Researcher: One glutamate on a strand of the target meets all three binding loops of the starting nanobody. The target is a DUF2958 domain-containing protein from Bacillus.

Target sequence: MELITKSIIENTPGLYETEETPIGEKVVTAKYFAGAFTWYMTEYDPKTKIAYGYVDNLSDPMLSEWGTFSIQEFEDYNKTNSFPMIERDLYFDPVKFKELKIPGMW

Starting nanobody: QVQLVESGGGLVQAGGSLRLSCAASRRLSELDSMAWFRQAPGKEREFVAKIQIRPGLTTYGDSVKGRFTISRDKGKNTVYLQMDSLKPEDTAVYYCAARLAGSSSLALLMYYYWGQGTQVTVSS

Predicted starting complex, target first:
């Protein structure tokens, strides 16, 4: 499974380029998941493979936060046949963060 | 790879105030978040407060909400914990913790860099 596509690169602002955008107005262009974790990407640097977005931890909602995550580390993790594998939501359409239906945020 | 140094602890009477500082060896822009935890003798470590560095969003443990305020000064690479209306129950060693940007996201949600701690004692 391809975690980064040409479309994601073309439609996702570079790392920290949405600094002046309120978090609810940031556009989420990709969604990743594994077990209790969901990653919502709003910024991505193809050179470093570092993303920025919201990490939703359903096992411990107090640990959910905005921060960076590494697509390279996701790819390396998947190569070890670890369970659960990290997957990109193939049916996810870009949407403003405030429009996500995340339990407990609304 | 990040060193954190807490300061500002001490002895204070109940109802008083203290301000803790946590100086980071990295620019705050290189961190995703910084947090305060505390541990009293014979008790488990307790979450106190967190600040997400870029958006400035703050989160507080129920026992300190309304009394404690976390803040940051990007120019000084420092995070503060303003502690007001202190109670004897707030007596603990207070630890600063940080999550470094660009590190493993799977490990970082469960892994922080930690300072050595600073003692806060609230006398009745």
């Amino acid at each position: 499974m391809e975690l980064i596509t040409k479309s994601i690169i073309e439609n996702t602002p570079g790392l920290y380029e949405t600094e002046e955008t309120p978090i609810g107005e940031k556009v989420v262009t990709a969604k990743y998941f594994a077990g209790a974790f969901t990653w919502y990407m709003t910024e991505y640097d193809p050179k470093t493979k570092i993303a920025y977005g919201y990490v939703d931890n359903l096992s411990d909602p107090m640990l959910s936060e905005w921060g960076t995550f590494s697509i390279q580390e996701f790819e390396d993790y998947n190569k070890t046949n670890s369970f659960p594998m990290i997957e990109r939501d193939l049916y996810f359409d870009p949407v403003k963060f405030k429009e996500l239906k995340i339990p407990g945020m609304w | 790879q990040v060193q954190l140094v807490e300061s500002g602890g001490g002895l204070v009477q109940a109802g008083g105030s203290l301000r803790l500082s946590c100086a980071a060896s990295r620019r705050l822009s290189e961190l995703d978040s910084m947090a305060w935890f505390r541990q009293a003798p014979g008790k488990e470590r307790e979450f106190v407060a967190k600040i997400q560095i870029r958006p400035g969003l703050t989160t507080y443990g129920d026992s300190v909400k309304g009394r404690f305020t976390i803040s940051r000064d990007k120019g000084k690479n420092t995070v503060y914990l303003q502690m007001d209306s202190l109670k004897p129950e707030d007596t603990a060693v207070y630890y600063c913790a940080a999550r470094l940007a660009g590190s493993s996201s799977l490990a970082l949600l469960m892994y922080y860099y930690w300072g050595q701690g600073t003692q806060v004692t609230v006398s009745s």

How should I read the comparisons?

Modeller: Structures and outcomes alike are a model's predictions, plausible but untested by experiment. Numbering runs sequentially along each chain, without an antibody scheme. That glutamate is Glu65. Every swap is in the binder, and each mutant is built on and compared with the current lead, initially the starting nanobody.

Researcher: What happens with Ser33→Gly, Lys50→His, Pro55→Val and Arg99→Tyr?

Modeller: The mutant ranks far worse, with no reliable placement. In the lead, Ser33 in CDR1 hydrogen-bonds to target Glu65, while Lys50 in CDR2 and Arg99 in CDR3 form salt bridges with it. Removing three partners of one carboxylate probably hurts, though Pro55's packing on target Trp66 is also at stake.

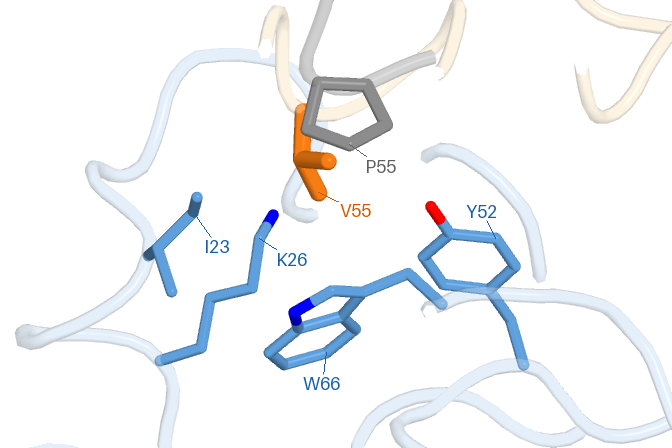
Pro55→Val near target Ile23 and Trp66, with the old side chain gray, the new one orange and target residues blue. Throughout, dashed lines are the polar contacts of just the one model drawn; the description keeps to bonds found in a majority of the models.

Researcher: And Ser29→Phe, Leu57→Gln, Gly102→Ile and Ser105→Thr?

Modeller: That ranks worse. Phe29 in CDR1 gains packing on target Tyr16, Gln57 in CDR2 stays peripheral, and Ile102 keeps a backbone bond to target Thr68. Thr105 trades packing on target Phe69 for a backbone bond to Glu73, while neighbouring Leu106 loses target Ile86. Poorer CDR3 packing may outweigh the gains.

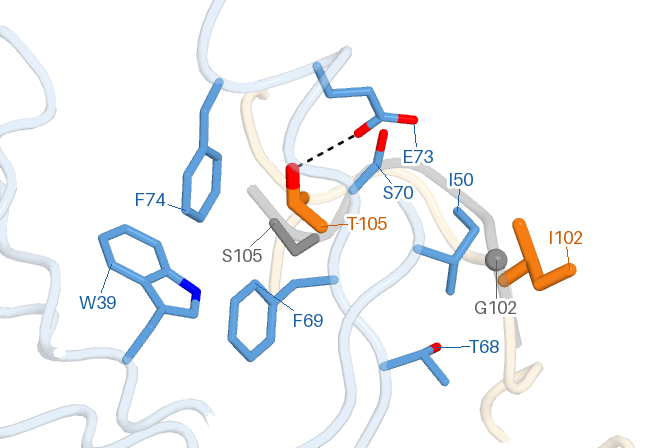
Ser105→Thr and Gly102→Ile near target Thr68, Phe69 and Glu73.

Researcher: How about Asp32→Pro, Ala101→Leu, Ser105→Arg and Leu109→Val?

Modeller: It ranks far worse and has no trustworthy pose. Asp32 in CDR1 normally hydrogen-bonds to both the backbone and side chain of target Thr68, which proline cannot reproduce. The three CDR3 swaps may contribute too.

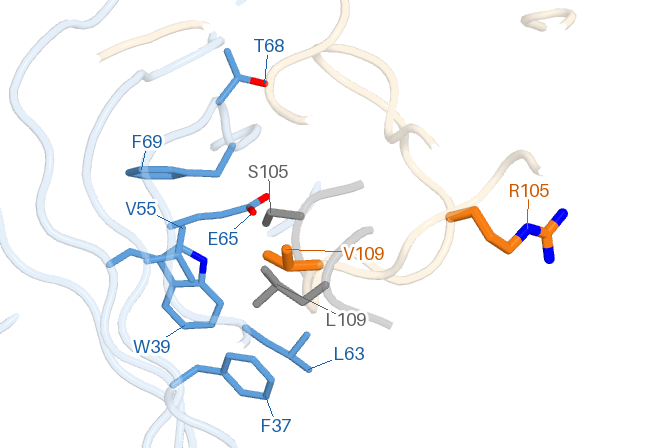
Ser105→Arg and Leu109→Val overlaid on the lead's pose, near target Leu63 and Phe69.

Researcher: What of Asp32→Leu, Pro55→Asp, Arg99→Val and Ser104→Gly?

Modeller: This also ranks far worse, without a dependable pose. Three swaps remove polar groups that bind target Thr68, Glu65 and Glu73, and the fourth puts a charge where proline lay against target Trp66. Any could matter.

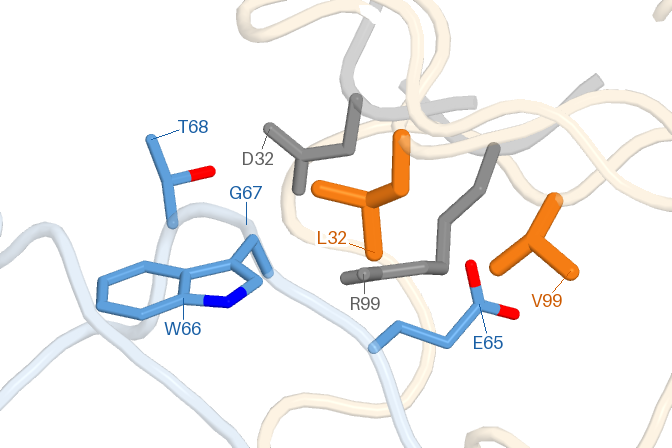
Asp32→Leu and Arg99→Val beside target Glu65 and Thr68.

Researcher: Suppose we take Arg54→Lys, Arg99→Leu, Leu106→Glu and Leu109→Ile?

Modeller: The mutant ranks far worse, and the model cannot place it. Arg54 in CDR2 normally bridges target Glu19 and Glu43, and Leu106 rests on target Trp39, Tyr77 and Ile86. Glutamate seems ill-suited to that hydrophobic patch, and Leu99 cannot pair with Glu65.

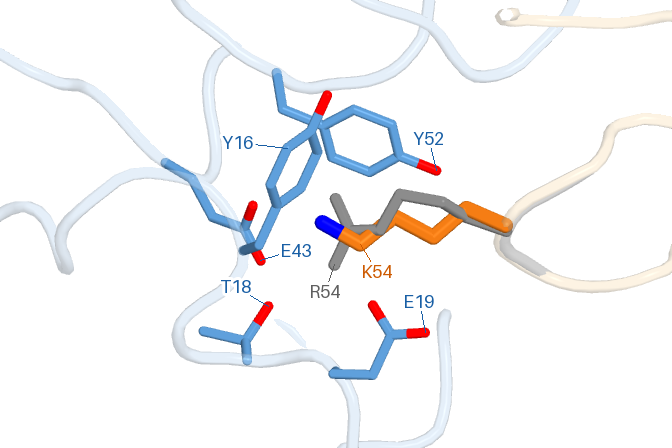
Arg54→Lys overlaid on the lead's pose, near target Glu19 and Glu43.

Researcher: What about Gly102→Ser, Ser104→Thr, Leu106→Thr and Leu108→Phe, all in CDR3?

Modeller: This ranks far better and becomes the current lead. The pose shifts. Leu108 had no stable contact, but Phe108 packs against target Phe37, Trp39 and Tyr77, while Thr106 leaves that patch to hydrogen-bond with the target's Thr68 backbone. Ser102 adds packing on target Ile50, and Thr104 still touches Glu73 without serine's hydrogen bonds. A ring among aromatics is an appealing explanation, but no swap is isolated.

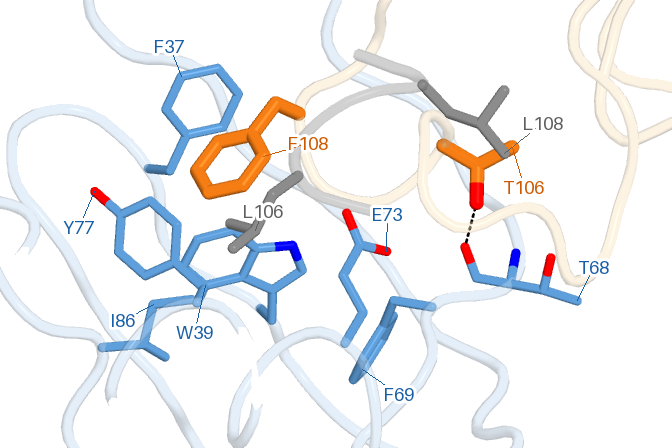
Leu108→Phe and Leu106→Thr near target Phe37, Trp39 and Thr68, with the old binder overlaid on the new pose.

Researcher: How do Ser33→Pro, Leu57→Glu, Arg99→Leu and Ser105→Met fare?

Modeller: They rank far worse, leaving the placement uncertain. Target Glu65 again loses its partners at binder positions 33 and 99, and a charge replaces the leucine now resting on target Ile23. Both are plausible costs.

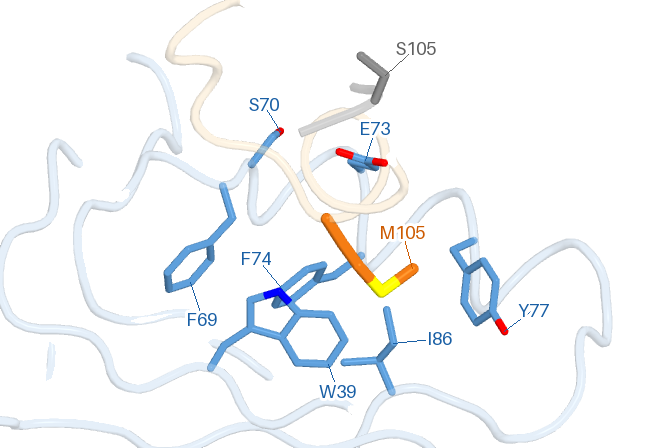
Ser105→Met overlaid on the lead's pose, near target Glu73 and Phe74.

Researcher: And Gln52→Asp with Leu109→Phe?

Modeller: The pair ranks better and is carried forward. Asp52 in CDR2 keeps glutamine's hydrogen bond to the target's Trp66 backbone but puts negative charge near Glu65, which loses its bridge to Lys50. Phe109 gives up leucine's packing on target Phe37, Val55, Leu63 and Glu65. Although framework Phe47 and CDR2's Lys50 gain packing on Leu63, the contacts do not really explain the improvement.

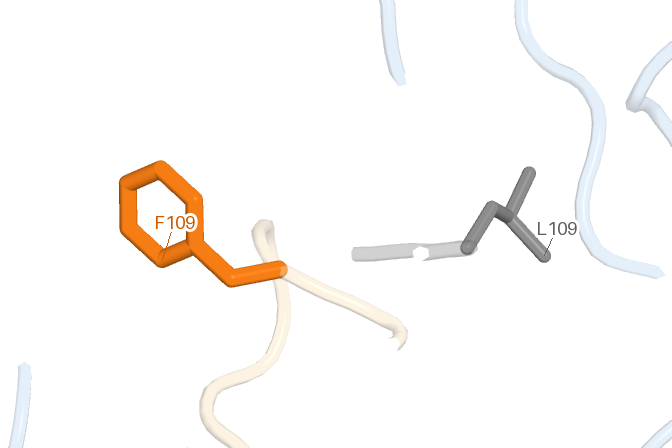
Leu109→Phe, with the old binder overlaid on the new pose and no target residue close enough to draw.

Researcher: What comes of Leu57→Ile, Ser103→Gly, Met110→Gly and Tyr111→Gly?

Modeller: The mutant ranks better and takes over as the current lead. Ser103 only grazed target Glu73, whereas Gly103 makes a backbone bond to Thr68. Ile57 stays marginal, position 110 loses its packing on Glu65, and position 111 remains out of contact. Phe109 now settles on target Glu73 and Phe74, perhaps because three glycines let CDR3 bend differently.

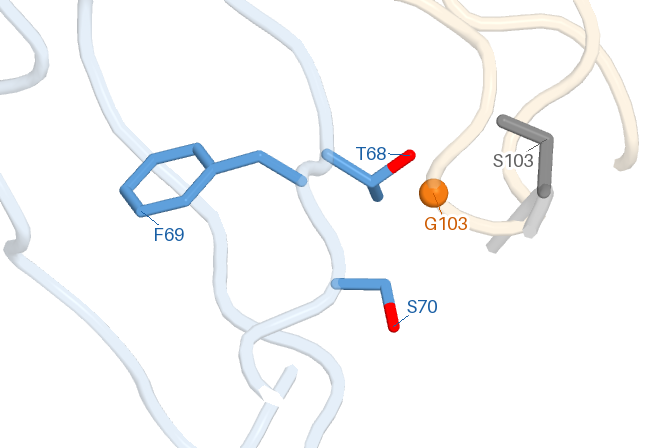
Ser103→Gly near target Thr68 and Phe69, with the old binder overlaid on the new pose.

Researcher: What about Ala107→Gly and Phe108→Pro?

Modeller: It ranks about the same, so the lead stays. Gly107 loosens alanine's contact with target Phe37. Pro108 keeps target Phe37 and Trp39 but loses Ala34, Tyr77 and Ile86. Thr106 gains packing on target Val55, which may compensate. The ring at 108 appears dispensable here.

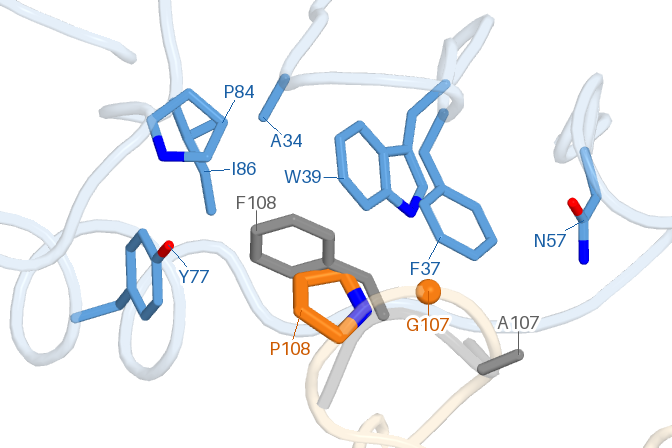
Phe108→Pro and Ala107→Gly against target Phe37, Trp39 and Tyr77.

Researcher: And Asp52→Tyr, Thr104→His, Ala107→Ile and Tyr112→Phe?

Modeller: Together they rank far worse. The binder's Tyr52 bonds to the backbone of target Ser64 instead of Trp66, and packing on Leu63 by Phe47 and Lys50 disappears, as does Pro55's on Trp66. Ile107 moves from target Phe37 to Trp39, Phe74, Tyr77 and Ile86, while positions 104 and 112 contribute little contact. The added bulk may unseat CDR2.

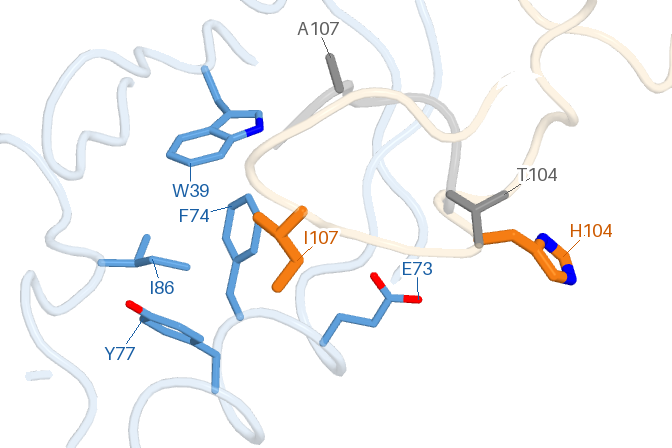
Ala107→Ile and Thr104→His near target Trp39 and Glu73, with the old binder overlaid on the new pose.

Researcher: How does Arg54→Lys with Phe109→Arg do?

Modeller: That one ranks worse. Lys54 keeps the charge and packing on target Tyr16, yet loses target Tyr52 and both salt bridges. Arginine's broad, flat tip probably spans the two glutamates better. Arg109 also abandons target Glu73, Phe74, Tyr77 and Ile86 for Phe37, so either swap could be responsible.

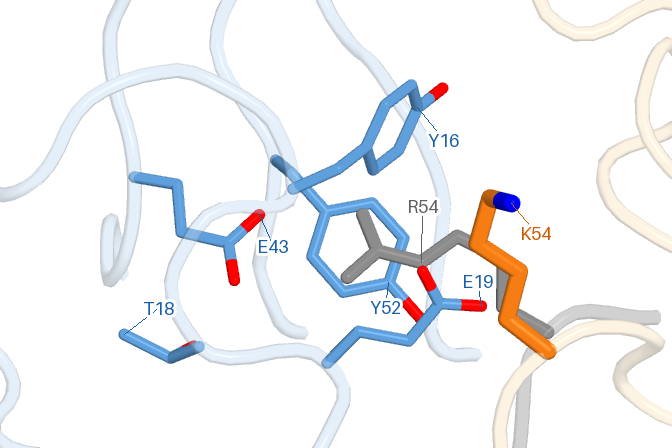
Arg54→Lys among target Tyr16, Glu19, Glu43 and Tyr52.

Researcher: What about Asp32→Ser, Ile57→Leu, Thr59→Ser and Gly103→Asn?

Modeller: The mutant ranks far worse. Ser32 keeps just the bond to the target's Thr68 backbone, Asn103 loses glycine's bond to that residue, and Ser59 in CDR2 loosens its contact with target Met62. Leu57's packing on target Ile23 and a new Ala101 bond to Thr68 apparently cannot compensate.

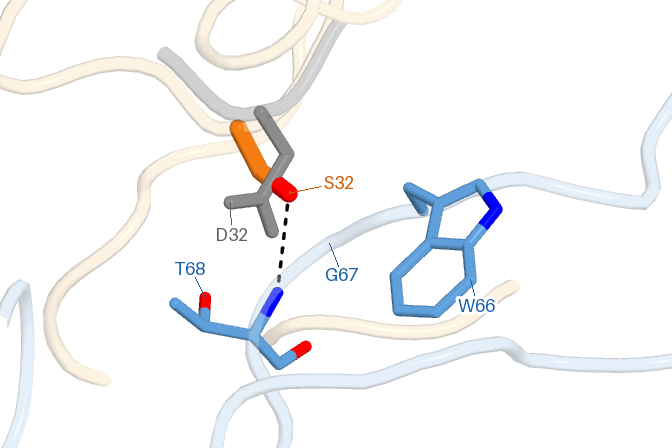
Asp32→Ser beside target Gly67 and Thr68.

Researcher: And Ser29→Tyr, Asp32→Thr, Arg54→Ser and Ile57→Lys?

Modeller: It ranks far worse, with no credible pose. Positions 29 and 57 make only glancing contacts in the lead, so the likelier costs are Asp32's carboxylate at target Thr68 and Arg54's reach to Glu19 and Glu43.

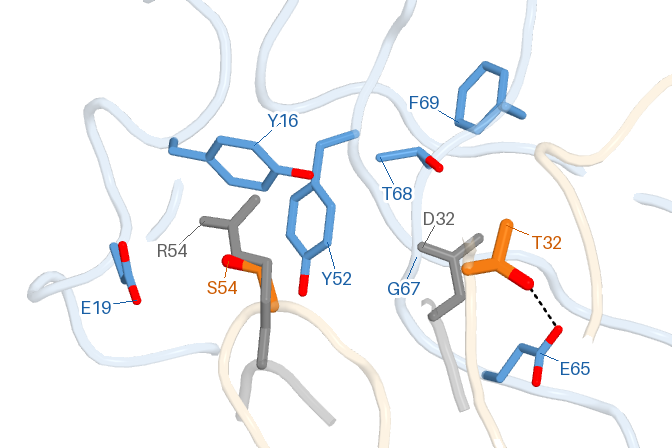
Arg54→Ser and Asp32→Thr near target Tyr16, Glu19 and Thr68.

Researcher: What happens with Arg54→Lys, Ile57→Thr, Arg99→His and Gly103→Asp?

Modeller: This ranks far worse and cannot be placed reliably. Both acid-pairing arginines go, and histidine is shorter and mostly neutral. Asp103 also adds negative charge facing an acidic site, which may compound the loss.

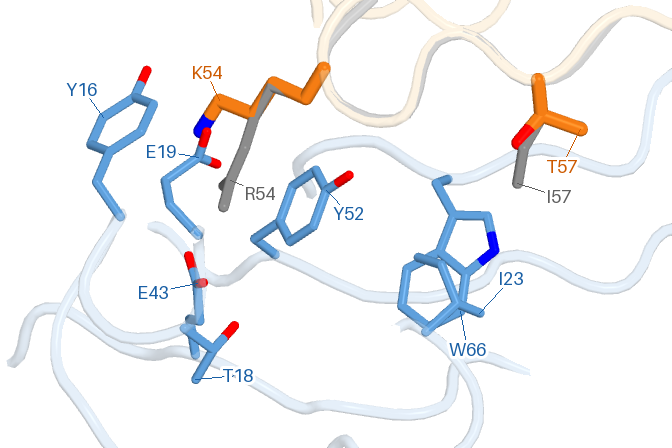
Arg54→Lys and Ile57→Thr overlaid on the lead's pose, near target Glu19, Ile23 and Glu43.

Researcher: How about Ser29→Asp, Asp32→Lys, Ser105→Thr and Phe108→Tyr?

Modeller: The mutant ranks far worse, with its pose unresolved. Ser29 and Ser105 have little contact to lose. Lys32 is the main suspect, since its amine cannot accept hydrogen bonds from target Thr68 as aspartate can.

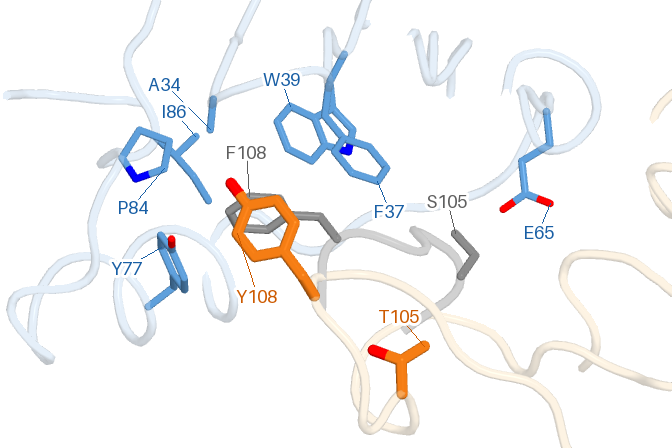
Phe108→Tyr and Ser105→Thr with target Phe37, Trp39 and Tyr77.

Researcher: And Ser29→Arg with Phe108→Tyr?

Modeller: It ranks level with the lead, which stays. Arg29, like serine, only brushes target Tyr16. Tyr108 preserves phenylalanine's packing and adds a hydrogen bond to target Tyr77. That suggests the previous mutant's trouble lies in its other swaps.

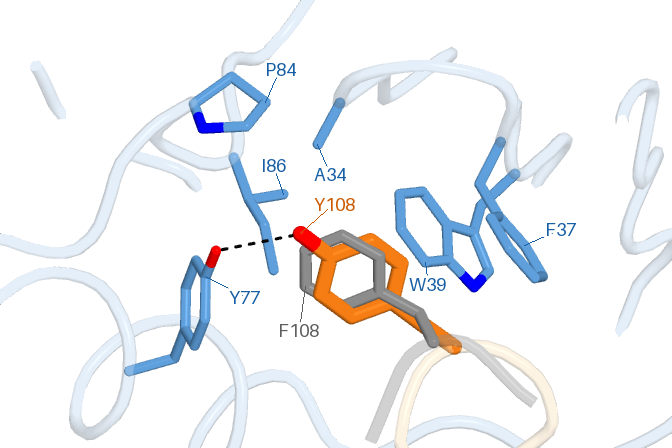
Phe108→Tyr among target Phe37, Trp39, Tyr77 and Ile86.

Researcher: What of Asp32→Leu and Phe109→Ile?

Modeller: The pair ranks far worse. Leu32 still packs on target Gly67 and Thr68 but cannot hydrogen-bond through its side chain, and Gly103's bond to Thr68 goes too. Ile109 merely grazes target Glu73, losing the ring's broad packing. Both losses probably count.

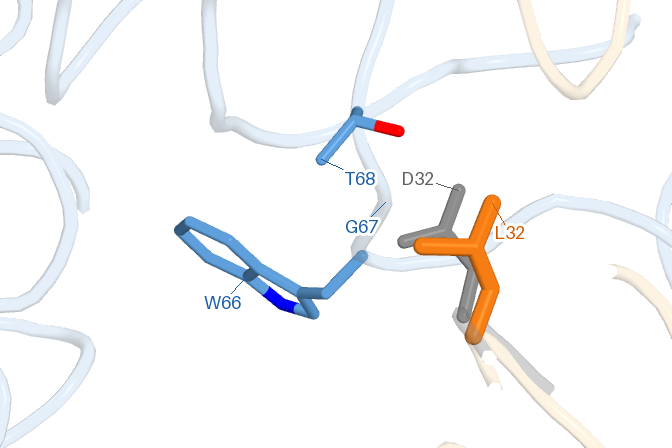
Asp32→Leu beside target Gly67 and Thr68.

Researcher: And Asp32→Asn, Arg99→Tyr, Ser102→Asn and Phe108→Ile?

Modeller: This ranks far worse. Asn32 retains the bonds to target Thr68, but Tyr99 only packs on Glu65, without a salt bridge, and positions 102 and 103 lose their backbone bonds to Thr68. Ile108 stays on the hydrophobic patch while leaving target Ala34 and Phe37. The lost polar contacts seem the likelier cause.

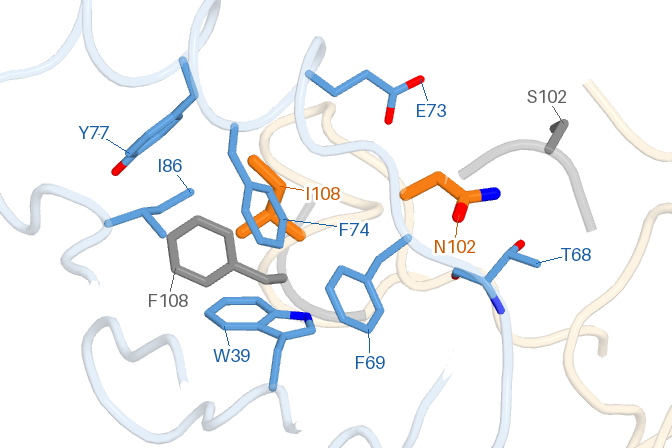
Phe108→Ile and Ser102→Asn near target Trp39, Thr68 and Tyr77.

Researcher: Which design is best overall?

Modeller: The current lead, which ranks far better than the start and has a confidently predicted interface. It carries Gln52→Asp, Leu57→Ile, Gly102→Ser, Ser103→Gly, Ser104→Thr, Leu106→Thr, Leu108→Phe, Leu109→Phe, Met110→Gly and Tyr111→Gly.

Final nanobody: QVQLVESGGGLVQAGGSLRLSCAASRRLSELDSMAWFRQAPGKEREFVAKIDIRPGITTYGDSVKGRFTISRDKGKNTVYLQMDSLKPEDTAVYYCAARLASGTSTAFFGGYYWGQGTQVTVSS

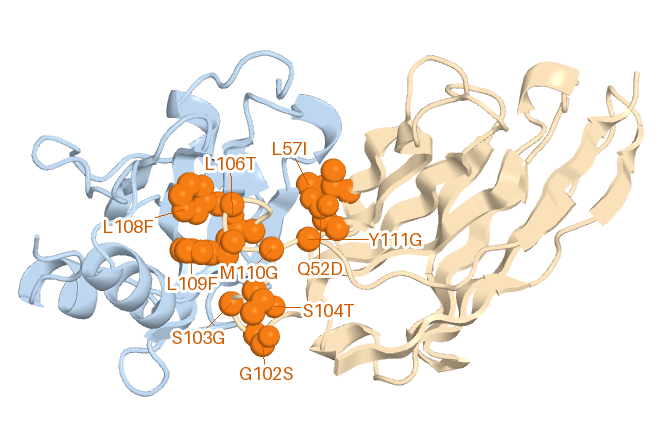
The final complex, with the target pale blue, the binder pale orange and side chains that differ from the start as orange spheres.

Researcher: So what does this target want from a binder?

Modeller: The predictions favor polar anchors beside hydrophobic packing. Binder Asp32 and the backbone of small residues at 102 and 103 hold target Thr68. Arg99 and Ser33 meet target Glu65, and Arg54 spans target Glu19 and Glu43. Every mutant replacing Asp32, Arg54 or Arg99 ranks worse, though always with other swaps present.

For packing, they favor Phe109 against target Phe74, Tyr77 and Ile86, and phenylalanine or tyrosine at 108 against Phe37 and Trp39, though proline is tolerated there alongside Gly107. Binder Phe47, Pro55 and Thr59 cover the target's Met62, Leu63 and Trp66 between them. The predictions argue against trading arginine for lysine at 54, adding bulk at 52 or 103, and putting charges on the hydrophobic patch.